Engineer: What is the target, and where does the binder sit?

Analyst: It is a PemK/MazF family toxin from a type II toxin-antitoxin system in Caulobacteraceae. The starting minibinder, 74 residues long, lies against an alanine- and valine-rich helix near the target's N-terminus and the loops flanking it. All structures and outcomes here are computed, not measured.

Engineer: The target sequence is: MDKPKRPPLAATPAMTKAVAKAVQVSAIRKKPNLEIRRSTRVGEVYWCAFSPHNWLPEFDDQHLVVVIRGGKKEHDAHVVVPLTKQPQPENPHGYRLTSNPNPSSAPEAWAVCNHVYTVAPERLKLLRDAKGVTKDPDRLSPVDLAEIARRVFKALKPFFDHGYPPRAVDGA

The starting binder, our first baseline, is: SDELTEDEAISVLEFYMDQIVQAVKDGNKDPALLKLGAEAAKAALQLKYGVEDEVFYDMSNEEIIAEWAKKAAQ

Predicted complex (target, then binder):
Amino acid sequence: MDKPKRPPLAATPAMTKAVAKAVQVSAIRKKPNLEIRRSTRVGEVYWCAFSPHNWLPEFDDQHLVVVIRGGKKEHDAHVVVPLTKQPQPENPHGYRLTSNPNPSSAPEAWAVCNHVYTVAPERLKLLRDAKGVTKDPDRLSPVDLAEIARRVFKALKPFFDHGYPPRAVDGA
Amino acid sequence: SDELTEDEAISVLEFYMDQIVQAVKDGNKDPALLKLGAEAAKAALQLKYGVEDEVFYDMSNEEIIAEWAKKAAQ
């Protein structure tokens, strides 16, 4: 039998398992640093960490989000819609913002309005300037907010059809 | 029990990060290795140097690995 050759370094199962075990220690030790101690306002933009503990096709990694319902108390959850730098022209629920809240990251930002998340405030972080100092949150324009609201409503229409006022019956 | 202490986790992460940093210097672009290396680097930075999550927002896997290499060399 030939001796094994020395392959380039690879992410073997053994390495992956060992690293994952050590990474879990960081995740367990990490105490959430609560940056958002007050209510958020509709239209404000934050970073949101969707991982860990998400499952695909939920959003993953870090994305900007727009708040569509802020919590009132320090530990209340916030309802958000994710933004992405990946264009969404084929997504009927995608909306290209008229003003990109983080232009240094990409030329465009799109709201993915069929994704509505309730997140803990610990997942939310303020944007930072070039020196790493936190900035007050930008707020999307009324035009962008109105368009996001229309698309969120459209995406959730099957649910709202059950619970909103009885529909008028025309021409019976 | 069988859970790692923080010092043990740091030692494991440093062991693999030494190898991964060298492999990246040697031109290894394997996406799976880069992803694993970035996860290891992030955890090592957080455990050993107290680096916060937001530092890594907008960083690629290669940039996160480089950040570890920079801190470890100081």

Does mutating the binder's Ala40 to Arg hurt binding?

Analyst: Yes, it is predicted to hurt badly. Ala40, in the binder's second helix, grazes target Val19 and Val23, and with Arg no reliable bound pose emerges. This spot facing nonpolar side chains probably has little tolerance for added size or polarity.

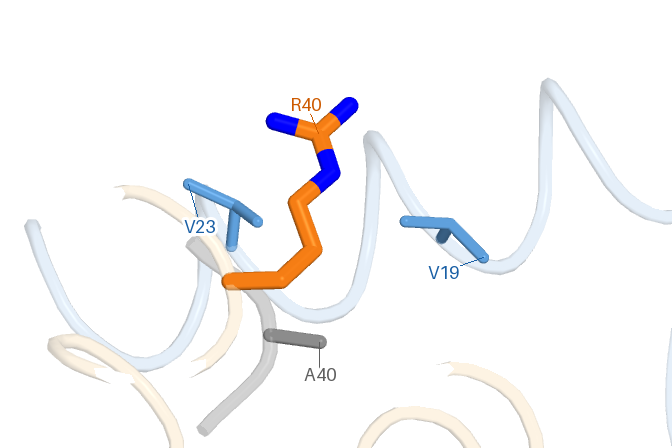
Ala40 to Arg near target Val19 and Val23, with the old side chain gray, the new one orange and target residues blue. The close-ups each come from a single predicted structure, whose polar contacts are dashed; the text follows the consensus of the predictions, so the two can differ.

Engineer: What happens to affinity with Gln46 to His?

Analyst: Predicted affinity rises, and this design becomes the baseline. On the second helix, Gln46 hydrogen-bonds to target Ser26 and rests against Lys30. His keeps both interactions and also packs against Ser26 and Arg29, though that extra packing need not be the cause.

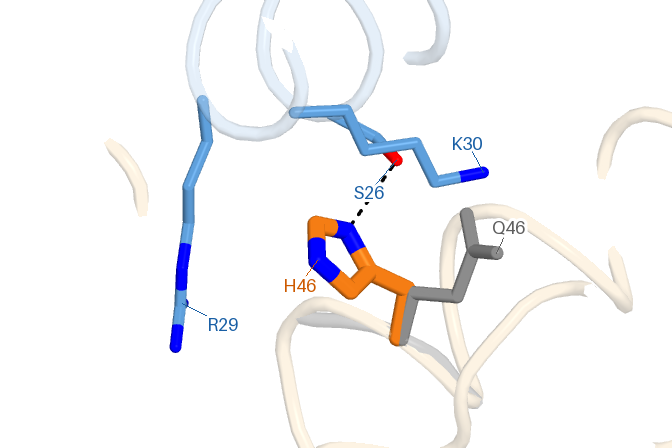
Gln46 to His beside target Ser26, Arg29 and Lys30.

Engineer: Would ordering Ala9 to Ile give me a better binder?

Analyst: No, a far worse one is expected. Ala9, in the first helix, nestles against target Ala22 and Val25, while the Ile design has no dependable placement. The helices likely approach too closely for a branched side chain.

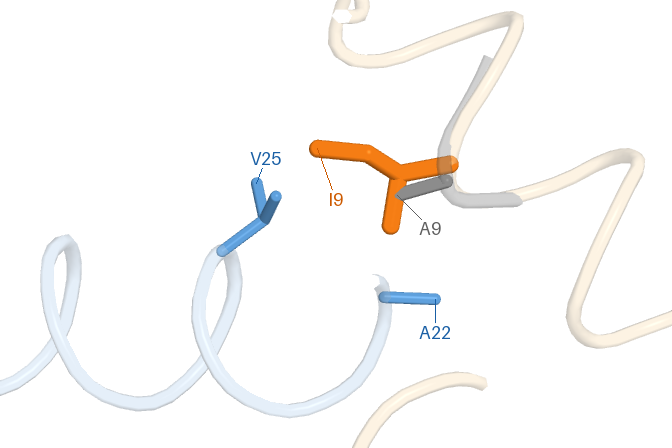
Ala9 to Ile, overlaid on the baseline pose by target Ala22 and Val25.

Engineer: Is Ala43 to Met a gain or a loss?

Analyst: A large predicted loss. Ala43 on the second helix sits against target Val23, and with Met the complex cannot be modelled with confidence. Presumably the longer side chain has nowhere to go.

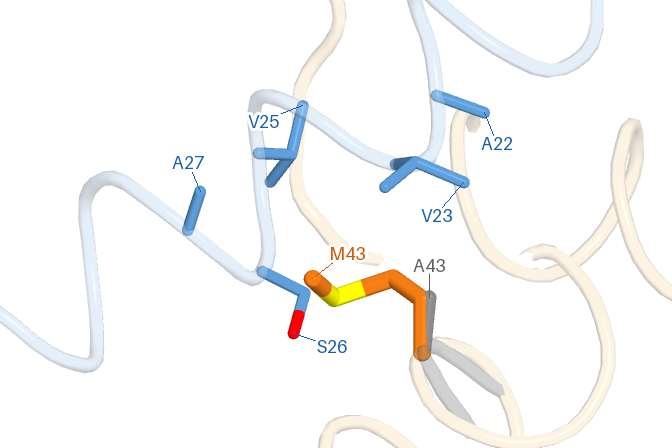
Ala43 to Met, overlaid on the baseline pose near target Ala22, Val23 and Ser26.

Engineer: Rank Val12 to Ile against the baseline: which binds more strongly?

Analyst: Neither; they are predicted to be equivalent, so Val stays. Both side chains reach from the first helix to target Ala18 and Ala22, and the added carbon finds no new partner.

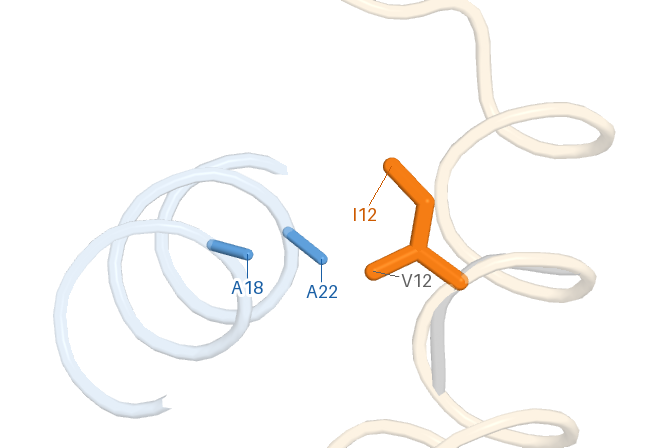
Val12 to Ile beside target Ala18 and Ala22.

Engineer: Does His46 to Asn hurt binding?

Analyst: No, computed binding is essentially unchanged, and His stays. Asn retains the hydrogen bond to target Ser26 and the contact with Lys30, but gives up packing against Ser26 and Arg29. That resembles the weaker Gln, so the contacts alone don't explain how these three rank.

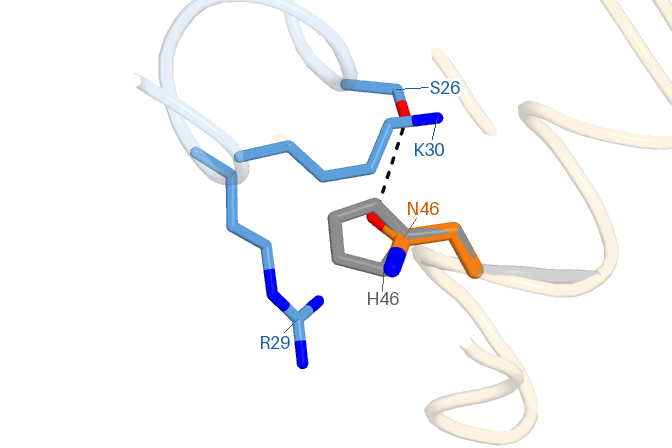
His46 to Asn beside target Ser26, Arg29 and Lys30.

Engineer: What happens to affinity with Leu4 to Gly, Asn28 to Phe and Ala40 to Tyr together?

Analyst: Predicted affinity falls steeply, and no trustworthy pose remains. In the binder's loops, Gly removes the side chain that covers target Lys21 and Ala22, and Phe cannot reproduce Asn's hydrogen bond to the target's Leu9 backbone. Tyr may crowd target Val19 and Val23. Any of these could be responsible.

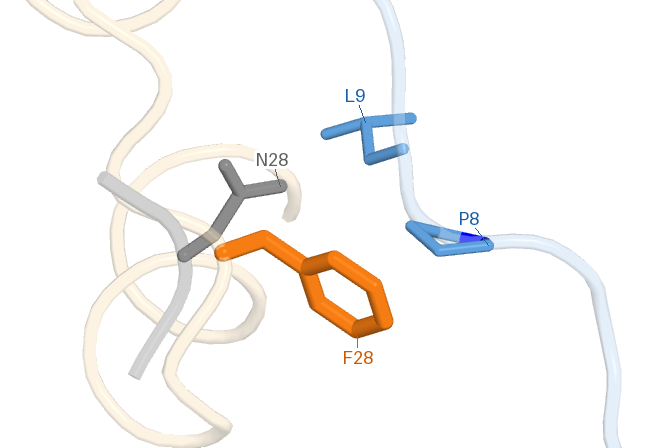
Asn28 to Phe, overlaid on the baseline pose near target Pro8 and Leu9.

Engineer: Would Leu47 to Met give me a better binder?

Analyst: No, the prediction is a worse one. Either second-helix residue contacts target Val25 and Ser26. Elsewhere, binder Leu13 gains contact with target Val19, while His46 stops packing against target Ser26 and Arg29. Flexible Met may seat the helices differently.

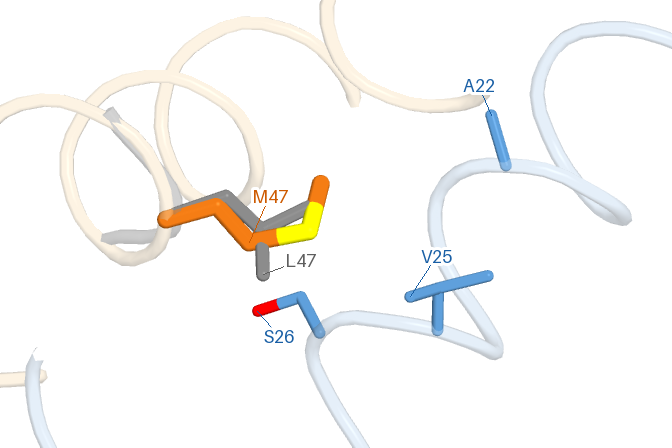
Leu47 to Met near target Ala22, Val25 and Ser26.

Engineer: In your view, is Asp2 to Leu a gain or a loss?

Analyst: A wash, as modelled, so Asp stays. In the binder's opening loop, Asp2 only brushes target Lys21. Leu reaches target Val25 and Ile28, and binder Glu3 forms a salt bridge with Lys21. Contacts from a presumably mobile chain end may count for little.

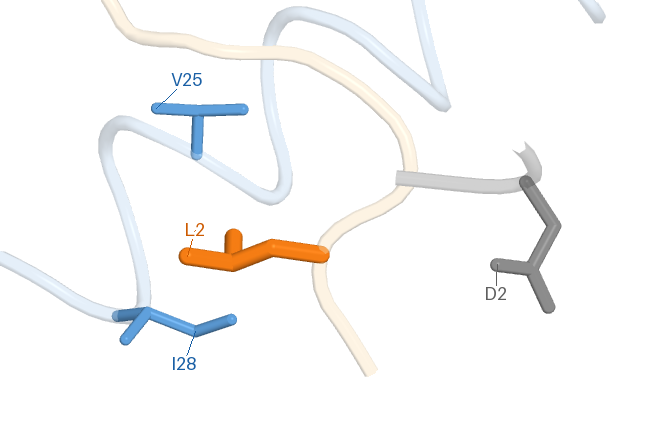
Asp2 to Leu beside target Val25 and Ile28.

Engineer: Which binds more strongly, Glu54 to Ser or the baseline?

Analyst: The variant is predicted to be stronger and becomes the baseline. Glu54, in the third helix, has no lasting target contact, whereas Ser lies against target Lys125 and hydrogen-bonds to Arg128. Binder Glu52 also gains a hydrogen bond to target Asn33, while binder Tyr57 and Asp58 meet target Gln62 and Trp47, respectively. The small polar residue seems to let this stretch settle onto a second patch.

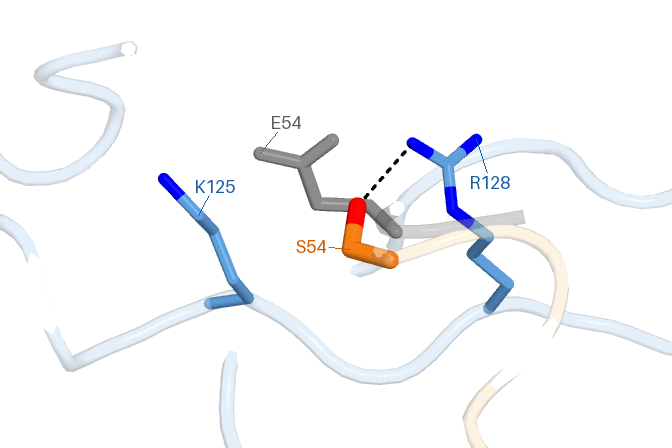
Glu54 to Ser beside target Lys125 and Arg128.

Engineer: Does Val55 to Glu hurt binding?

Analyst: Yes, modelled binding weakens. Val55 on the third helix skims target Arg128, but Glu forms no stable contact despite its complementary charge. Binder Ser54 loses its packing against target Lys125, and Glu52 loses its bond to target Asn33, along with an unfavorable approach to Glu35. The added charge may unsettle this patch.

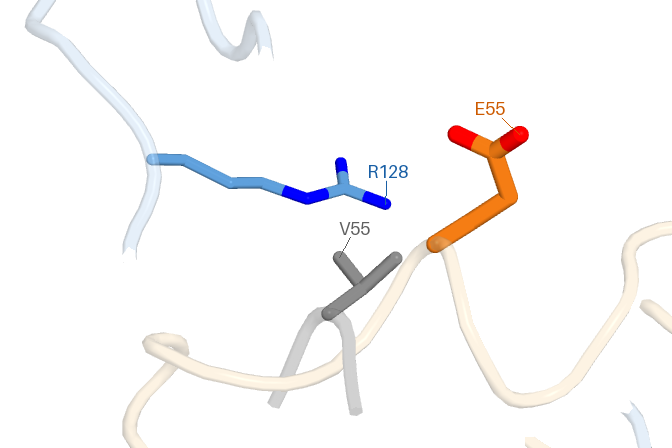
Val55 to Glu near target Arg128.

Engineer: What happens to affinity when Asp58 to Asn is introduced?

Analyst: Computed affinity falls. Asp58, in a binder loop, leans on target Trp47 and hydrogen-bonds to Asn102; Asn holds neither. Binder Glu52 also loses its bond to target Asn33, and Asp53 its packing against target Lys30. Since Asp and Asn are similar in size, the carboxylate probably matters.

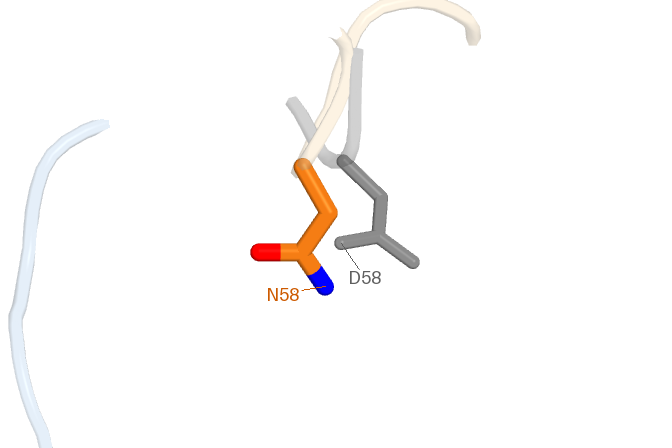
Asp58 to Asn, with no target residue near enough to draw.

Engineer: Would ordering Tyr16 to Phe, Gln19 to Leu and Glu39 to Arg together give me a better binder?

Analyst: Yes, a better one is predicted, and all three join the baseline. On the first helix, Phe16 covers target Met15, Ala18 and Val19 as Tyr does, and Leu19, like Gln, just grazes target Leu9. On the second, Arg39 keeps Glu's faint contact with target Val23 and also brushes Ala20. Shedding polar groups at 16 and 19 may suit this greasy surface, but the contacts hardly change and no single mutation can be credited.

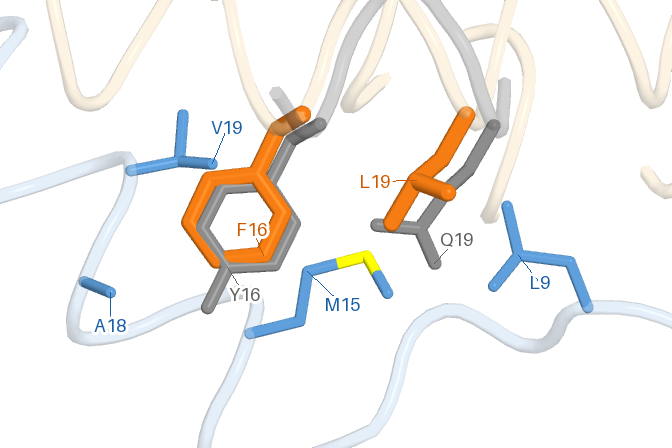
Tyr16 to Phe and Gln19 to Leu near target Leu9, Met15, Ala18 and Val19.

Engineer: Is combining Asp2 to Lys, Ala40 to Ser and Asp58 to Glu a gain or a loss?

Analyst: A heavy loss, by prediction. Lys2 keeps the backbone hydrogen bond to target Lys21, and Ser40 still skims target Val19 and Val23. Glu58 retains Asp's contacts with target Trp47 and Asn102 and adds a hydrogen bond to Trp47. These contacts don't account for the drop. Ser's hydroxyl beside the valines could be costly, but so could either other mutation.

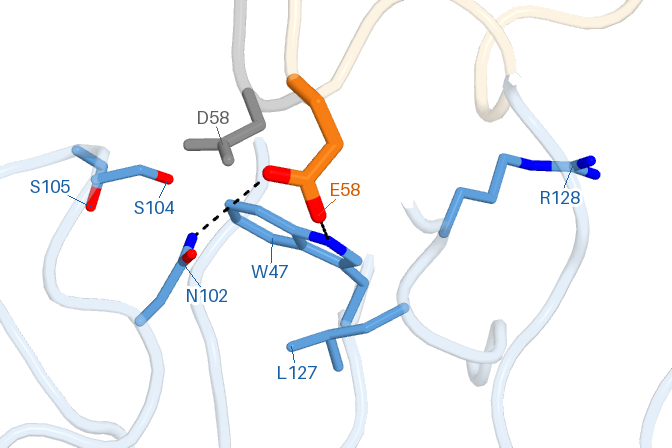
Asp58 to Glu among target residues including Trp47, Asn102 and Arg128.

Engineer: How does a design with Val12 to Ile, Phe16 to Tyr and His46 to Asn rank against the baseline?

Analyst: The baseline is expected to bind more strongly. Ile12 still meets target Ala22, and Tyr16 still covers target Met15, Ala18 and Val19. Asn46 keeps its hydrogen bond but loses packing against target Ser26 and Arg29. Ile12 and Asn46 are each neutral on an earlier baseline, which casts suspicion on Tyr's hydroxyl, though the combination could be responsible.

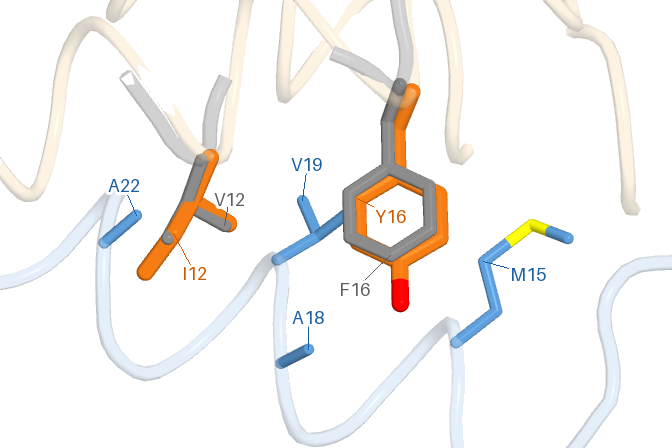
Phe16 to Tyr and Val12 to Ile near target Met15, Ala18, Val19 and Ala22.

Engineer: Which design is best overall?

Analyst: The one carrying Tyr16 to Phe, Gln19 to Leu, Glu39 to Arg, Gln46 to His and Glu54 to Ser. It is predicted to bind far better than the start, with a confidently modelled interface.

Its sequence is: SDELTEDEAISVLEFFMDLIVQAVKDGNKDPALLKLGARAAKAALHLKYGVEDSVFYDMSNEEIIAEWAKKAAQ

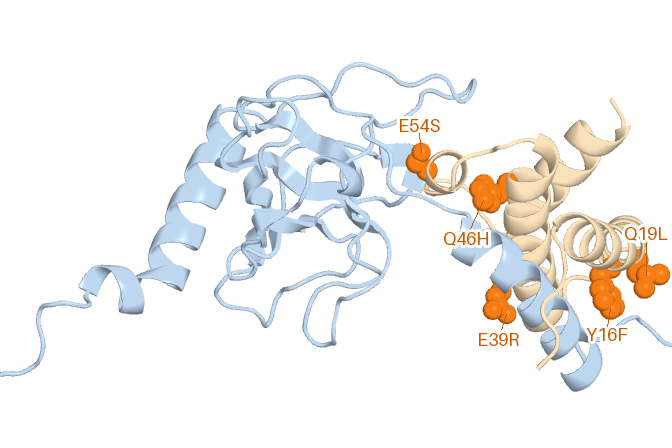
The final complex, with the target pale blue, the binder pale orange and side chains that differ from the start as orange spheres.

Engineer: So what does this target want from a binder?

Analyst: The predictions favor a close-fitting nonpolar face along the target's helix, built from binder Leu4, Val12, Leu13, Phe16, Leu36 and Leu47, with small Ala at 9, 40 and 43. Polar binder residues border it: Asn28 bonds to the target's Leu9 backbone, His or Asn at 46 bonds to target Ser26, and Glu6 and Asp53 pair with target Arg29 and Lys30. At the second patch, they favor small polar Ser54, Val55 and acidic Asp58, with Tyr57 lying against target Trp47, Gln62 and Lys125.

They disfavor bulk at those three alanines, Met at 47, Glu at 54 or 55, and Asn at 58. Extra contacts alone, as with Leu at 2, do not ensure stronger predicted binding.